The target is a DUF1659 domain-containing protein from Desulfitobacteriaceae.

Target sequence: MTVVSIPLATEMIVRYQTGMVNGSPVIRQKSITGLKADVTDTDLYEVAVALFDLLDYPLISVTRNNRYDLIEE

Starting antibody Fv, numbered sequentially along each chain: VH: QVQLQQSGPRLVRPSQTLSLTCAISGDSVGKEFLIWSWIRQSPSRGLEWLGRTMSIIRWSNDYAVSVKSRITVNPDTSRNQFTLQLNSVTPEDTALYYCAREDLSGLIEAFDYWGQGTLVTVSS VL: QSALTQPASVSGSPGQSITISCTGTSSDIGDIDLVSWYQQHPDKAPKVLLYDVSERISGVSSRFSGSKSGNTASLTISGLQAEDQADYHCSSYTVGSTWVFGGGTKLTVL

This is the structural model for those sequences.
Amino acid sequence: MTVVSIPLATEMIVRYQTGMVNGSPVIRQKSITGLKADVTDTDLYEVAVALFDLLDYPLISVTRNNRYDLIEE
Amino acid sequence: QVQLQQSGPRLVRPSQTLSLTCAISGDSVGKEFLIWSWIRQSPSRGLEWLGRTMSIIRWSNDYAVSVKSRITVNPDTSRNQFTLQLNSVTPEDTALYYCAREDLSGLIEAFDYWGQGTLVTVSS
Amino acid sequence: QSALTQPASVSGSPGQSITISCTGTSSDIGDIDLVSWYQQHPDKAPKVLLYDVSERISGVSSRFSGSKSGNTASLTISGLQAEDQADYHCSSYTVGSTWVFGGGTKLTVL
């Protein structure tokens, strides 16, 4: 049995801080899409850093989600 | 002030290629985090997204499944514009065509600026 | 298939509230919070009102609000005014890196 994976989507989920309430950070999450499936993790992370430097919000985390279909050849 | 100015023919014959241009002022087509789309509108189908081009990391495109085999969207940084080519048109491609922008740098994934629209009729 | 379903028309009187629904699949609406809403007056390009389900574009009146429950997103217009008479479109980002739109809703202000 031969199974191949077909890439469907790549998204970057960023968490970032927008403020403080009662000493606790206010954290928001945003899904950023339209990235190529072959983008390297380094390039993806650098895009996130560049975006949040421009926005002037502390970047908390970057998560990469990839979606594939699995099919039998 | 960002403005999208459309140009192109209003009449195209069946089987030919529809070509439209969207010229950008007040911003740069190649600016990172800007996304440039073509959207069309007809009475029978309403608004229909066709495809986009964007320069995030590198230039890349995404196209709607319904037109993927026939469509090309190209940026032109030297003229500060982007274009639509739709091959092998039929009367079902008759619609009001818009170009539109998204600006991811504001974390807004929606079409914030639109061109004025170009009505294209496909008829023999 | 993936066209979002909107009512063809809705109506209301000045000062009242109305709600326009936008229903899709879990992949079109339910799983992702990327719904946007557009107002379109006759012979004009659409104008974005809301993004990310409920976030207003700067300068848009707080009379416009958005929500989502399951596979249905909703636009609510409170304090209805004559100038709100227009077509309203929903849109969502979905699988395959594509945008889809609803069929549009014509709002009539009586």

Every structure and binding outcome here is computed, and none is measured.

## Step 1: VH S105I

How does the VH S105I variant bind compared with the starting design? It is predicted to bind about as well, so the start remains the working design. VH Ser105 in CDR-H3 only grazes the target's helix. Isoleucine rests against target Leu54, but VH Leu104 loses target Ile32, and the two changes may cancel.

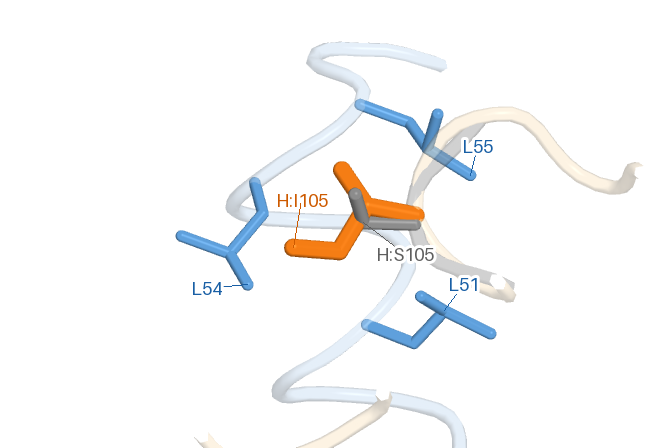
VH S105I near target Leu51, Leu54 and Leu55, with the old side chain gray, the new one orange and target residues blue. Dashes in these pictures mark polar contacts in a single prediction; the discussion ignores those that don't recur across predictions.

## Step 2: VL E55R

Is the VL E55R variant expected to bind worse? No, about equally, and the edit is set aside. VL Glu55 in CDR-L2 forms a salt bridge with target Arg28, while arginine finds no lasting partner. The bridge apparently contributes little.

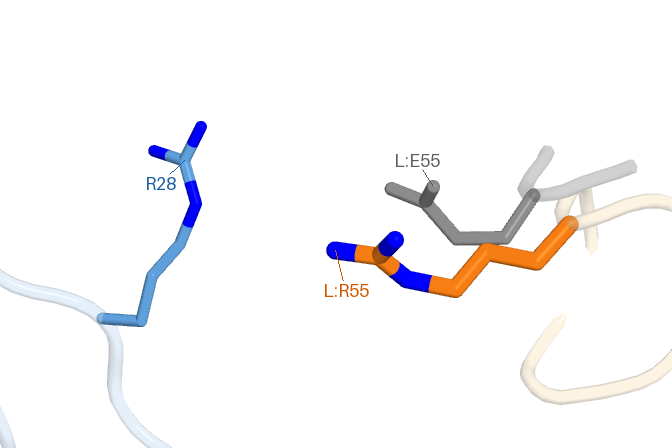
VL E55R near target Arg28.

## Step 3: VL Y93M

Is predicted binding up, down or flat with VL Y93M? Flat, so tyrosine stays. Both side chains lie against target Thr33 from CDR-L3, suggesting that this contact needs no ring. VL Val95 also reaches target Arg67, without evident benefit.

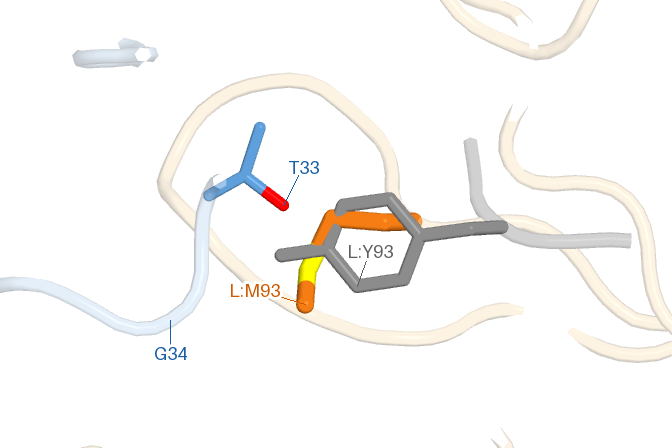
VL Y93M near target Thr33 and Gly34.

## Step 4: VH E109A

Which way does predicted affinity move with VH E109A? Downward, and the edit is dropped. VH Glu109 in CDR-H3 forms a salt bridge with target Lys30 and a hydrogen bond with target Thr33. Alanine's side chain can make neither, a likely cause, though the variant's pose is too uncertain to confirm it.

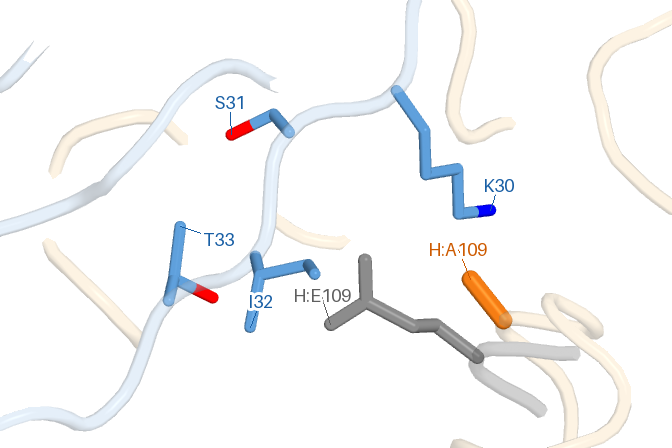
VH E109A near target Lys30 through Thr33.

## Step 5: VL D31Y

Does VL D31Y make the antibody less effective at binding? No, it is predicted to be far more effective, and the edit enters the working design. VL Asp31 in CDR-L1 has no stable contact, whereas tyrosine hydrogen-bonds to Glu11 on a target strand. VL Asp52 also settles against target Lys30, and VL Val95 against target Arg67. The large ring plausibly reaches surface that the short aspartate leaves unused.

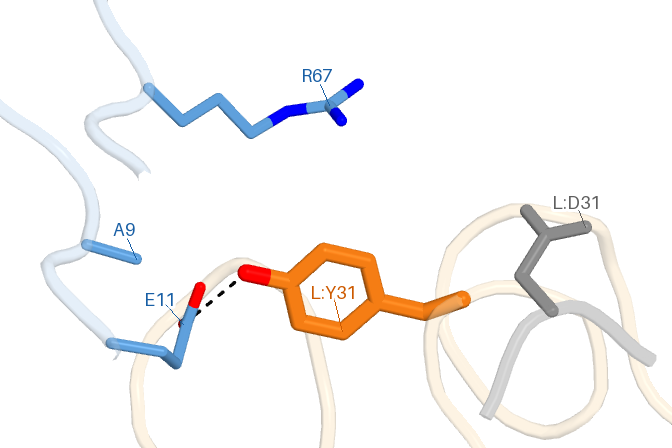
VL D31Y near target Ala9, Glu11 and Arg67.

## Step 6: VH E109P

Is the computed effect of VH E109P on affinity positive, negative or null? Negative, so glutamate stays. Proline gives up the salt bridge to target Lys30 and the hydrogen bonds to target Thr33's side chain and backbone. VH Leu107 also loses target Leu51. As with alanine, the missing carboxylate is the likely reason.

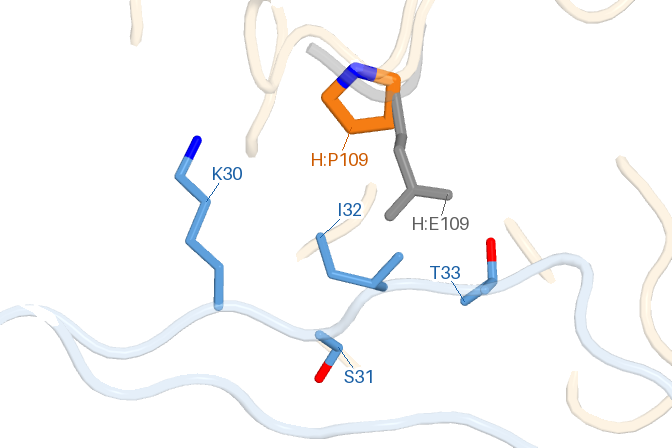
VH E109P near target Lys30 through Thr33.

## Step 7: VL D52Q

How does the VL D52Q variant compare with the working design? It is predicted to bind more weakly and is discarded. VL Asp52 in CDR-L2 forms a salt bridge with target Lys30, which neutral glutamine replaces with a hydrogen bond. VH Glu109 loses its own bridge to that lysine, and VH Leu107 loses target Phe52. A new hydrogen bond from VL Ser97 to target Leu8's backbone seems too little compensation.

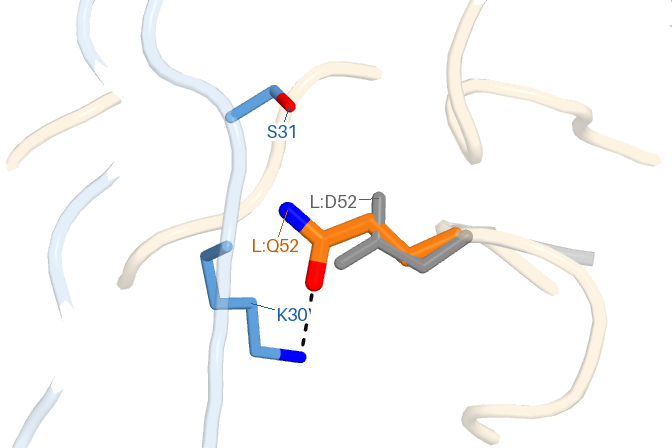
VL D52Q near target Lys30 and Ser31.

## Step 8: VH L107V

Is the VH L107V variant expected to bind worse? Yes, worse, so leucine stays. VH Leu107 in CDR-H3 nestles among target Tyr16, Lys30, Leu51, Phe52 and Leu55. Valine keeps only target Lys30 and Leu55, and is probably too short to fill this largely hydrophobic pocket between strands and helix.

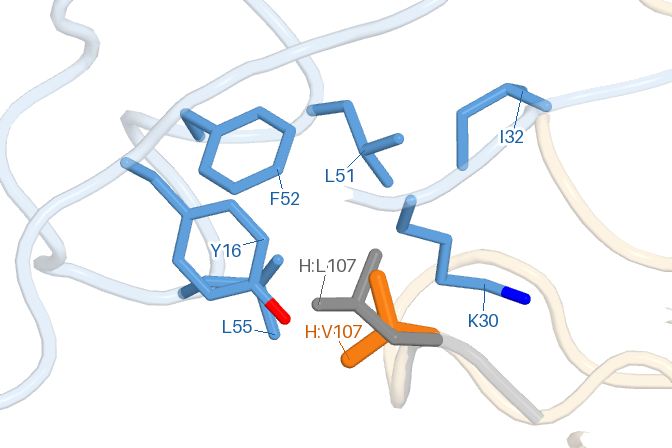
VH L107V among target Tyr16, Lys30, Ile32, Leu51, Phe52 and Leu55.

## Step 9: VH E32R

Is predicted binding up, down or flat with VH E32R? Up, and the edit is carried forward. VH Glu32 in CDR-H1 has no regular partner, but arginine forms a salt bridge with Glu46 on the target's helix. Complementing that negative charge appears to outweigh the lost contact between VH Phe33 and target Val47.

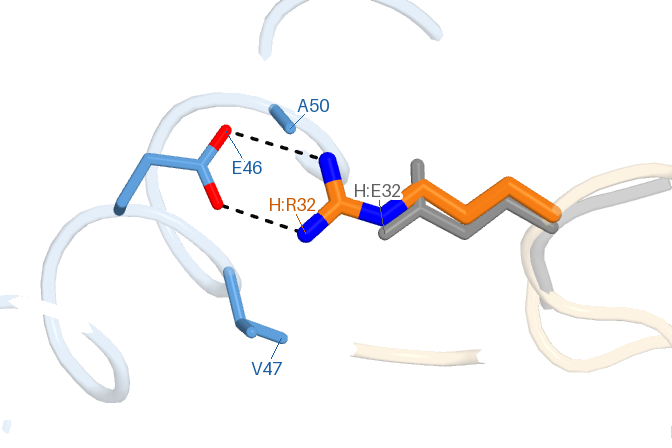
VH E32R near target Glu46, Val47 and Ala50.

## Step 10: VL L34Y

Which way does predicted affinity move with VL L34Y? Downward, and the edit is dropped. VL Leu34 in CDR-L1 only brushes the target, while tyrosine presses on target Lys30 and Ser31 and hydrogen-bonds to the latter's backbone. The VH Leu107 backbone also bonds to target Lys30. However, VH Ile56, Ser60 and Leu107 lose target Gly34, Lys36 and Leu51, respectively, suggesting that the bulky ring shifts the fit at VH's expense.

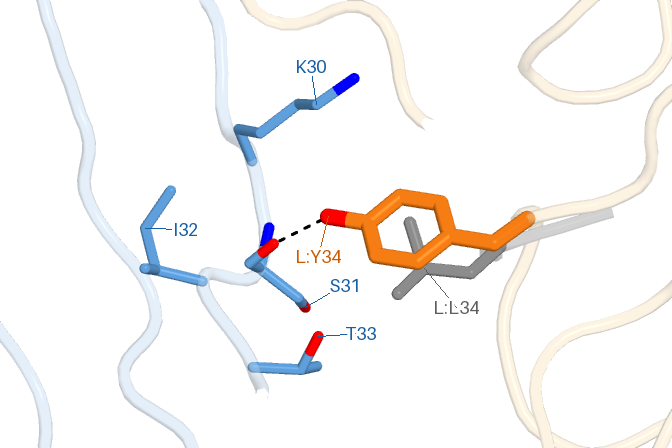
VL L34Y near target Lys30 through Thr33.

## Step 11: VL V95I

Does VL V95I make the antibody less effective at binding? No, it is modelled as about equally effective, and valine stays. VL Val95 in CDR-L3 leans on target Arg67. Isoleucine adds target Leu8, and VL Ile32 meets target Ser31, but these extra contacts seem to count for little.

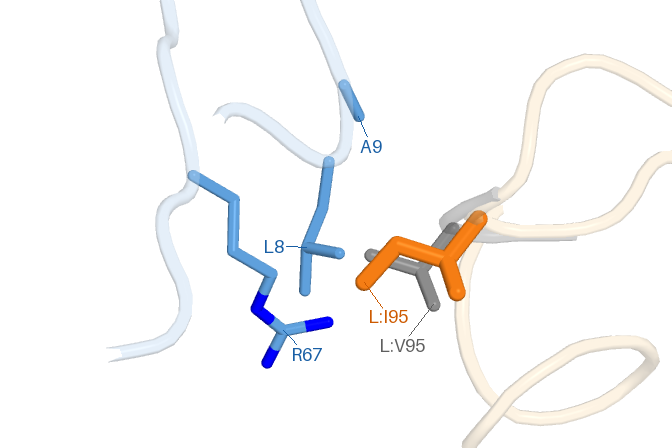
VL V95I near target Leu8, Ala9 and Arg67.

## Step 12: VL E55W

Is the computed effect of VL E55W on affinity positive, negative or null? Null, leaving the working design unchanged. Tryptophan lies against target Arg28 in place of glutamate's salt bridge. With acidic, basic and aromatic residues faring alike, this position looks permissive.

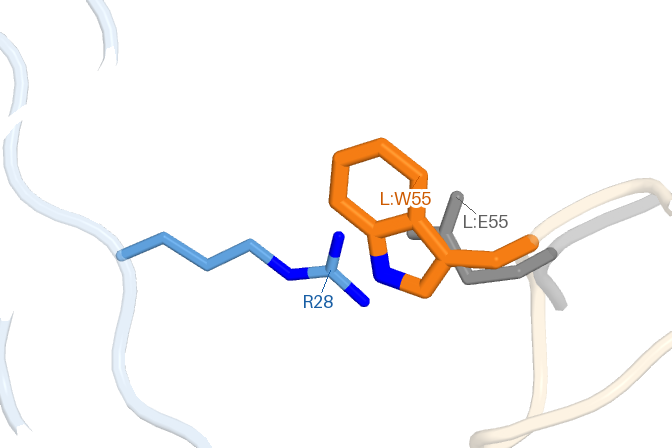
VL E55W near target Arg28.

## Step 13: VL V95L

How does the VL V95L variant compare with the working design? It is predicted to bind much the same and is set aside. Leucine keeps target Arg67 and adds target Leu8, whose backbone now hydrogen-bonds to that of VL Gly96. VL Ile32 again meets target Ser31. Valine seems to supply enough hydrophobic bulk already.

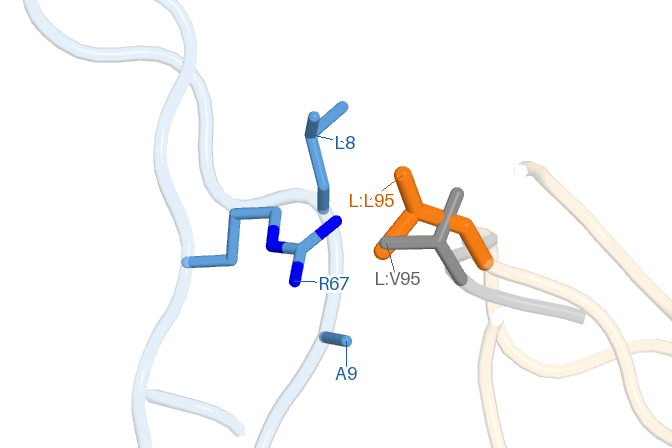
VL V95L near target Leu8, Ala9 and Arg67.

## Step 14: VL L34I

Is the VL L34I variant expected to bind worse? No, about equally, so leucine stays. Isoleucine turns a glancing contact with target Ser31 into a firmer one, and VL Val95 reaches target Leu8. Unlike tyrosine, it costs no VH contacts, perhaps because it matches leucine in size.

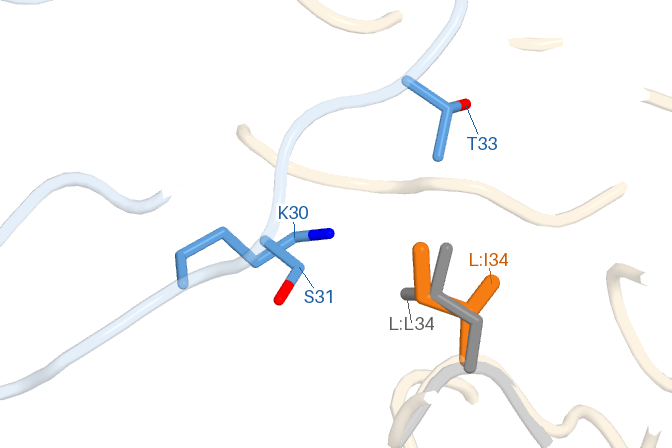
VL L34I near target Lys30, Ser31 and Thr33.

## Step 15: VL G96Y

Is predicted binding up, down or flat with VL G96Y? Up, and the edit joins the working design. VL Gly96 in CDR-L3 hardly reaches target Leu8, whereas tyrosine rests against it, probably burying hydrophobic surface. Further off, VH Ile57 gains target Leu35 and VH Arg58 regains its salt bridge with target Asp43, which may also help.

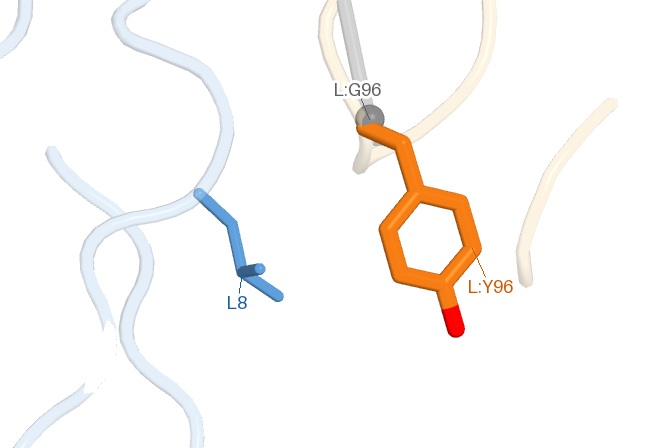
VL G96Y near target Leu8.

## Step 16: VL Y31V

Which way does predicted affinity move with VL Y31V? Downward, so tyrosine stays. In the working design, VL Tyr31 now lies against target Ala9. Valine touches target Arg67 instead, and VH Ile57 loses target Leu35. A small branched side chain apparently cannot cover the same surface.

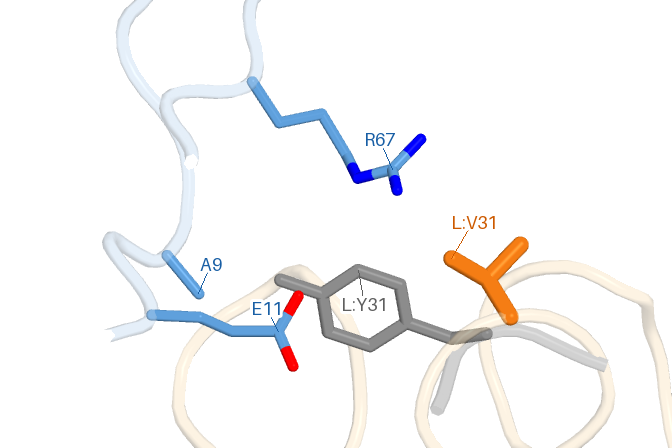
VL Y31V near target Ala9, Glu11 and Arg67.

## Step 17: VL Y31W

Does VL Y31W make the antibody less effective at binding? No, it is predicted to be about equally effective, and tyrosine is retained. Tryptophan preserves the contact with target Ala9, while VL Ile32 gains target Ser31. This suggests that a large ring matters more here than tyrosine's hydroxyl.

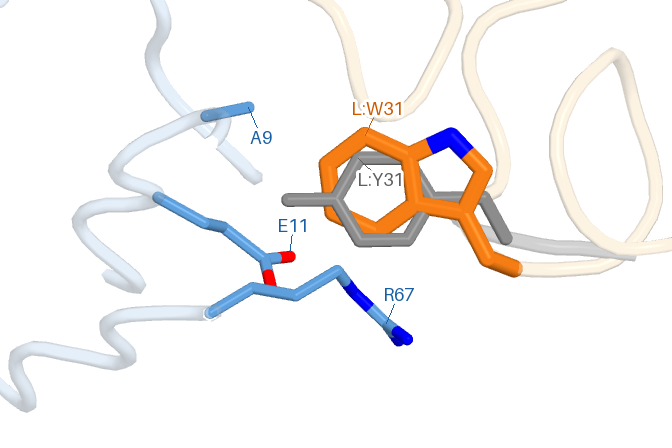
VL Y31W near target Ala9, Glu11 and Arg67.

## What the predictions favor

The best design carries VL D31Y + VH E32R + VL G96Y and is predicted to bind far better than the start.

Final sequence: VH: QVQLQQSGPRLVRPSQTLSLTCAISGDSVGKRFLIWSWIRQSPSRGLEWLGRTMSIIRWSNDYAVSVKSRITVNPDTSRNQFTLQLNSVTPEDTALYYCAREDLSGLIEAFDYWGQGTLVTVSS VL: QSALTQPASVSGSPGQSITISCTGTSSDIGYIDLVSWYQQHPDKAPKVLLYDVSERISGVSSRFSGSKSGNTASLTISGLQAEDQADYHCSSYTVYSTWVFGGGTKLTVL

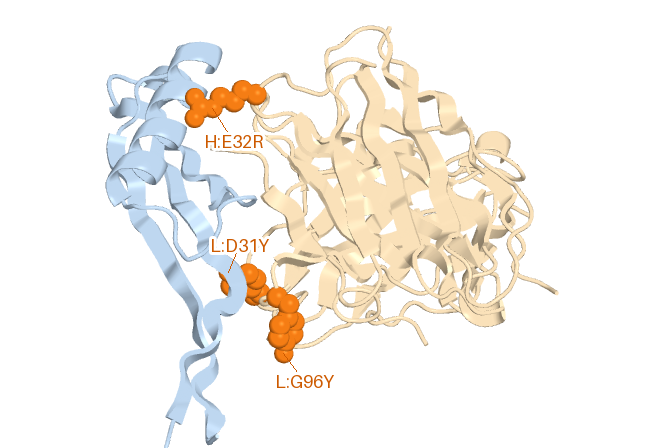
The final complex, with the target pale blue, the antibody pale orange and the side chains that differ from the start as orange spheres.

At the center of the interface, the predictions favor leucine at VH 107 to fill the pocket between the target's strands and helix, with acidic residues at VH 109 and VL 52 around target Lys30. Further out, they favor a large aromatic at VL 31 near target Ala9 and Glu11, tyrosine at VL 96 against target Leu8, and arginine at VH 32 opposite target Glu46. VH Phe33, Ile56 and Ile57 also make hydrophobic contacts with the helix, though no edit tests them.

VL 55 tolerates varied chemistry, VL 93 accepts methionine, and VL 95 takes valine, isoleucine or leucine alike. The predictions argue against neutralizing the partners of target Lys30, shrinking VH 107 or VL 31, or placing a bulky ring at VL 34, where new local contacts come with losses elsewhere.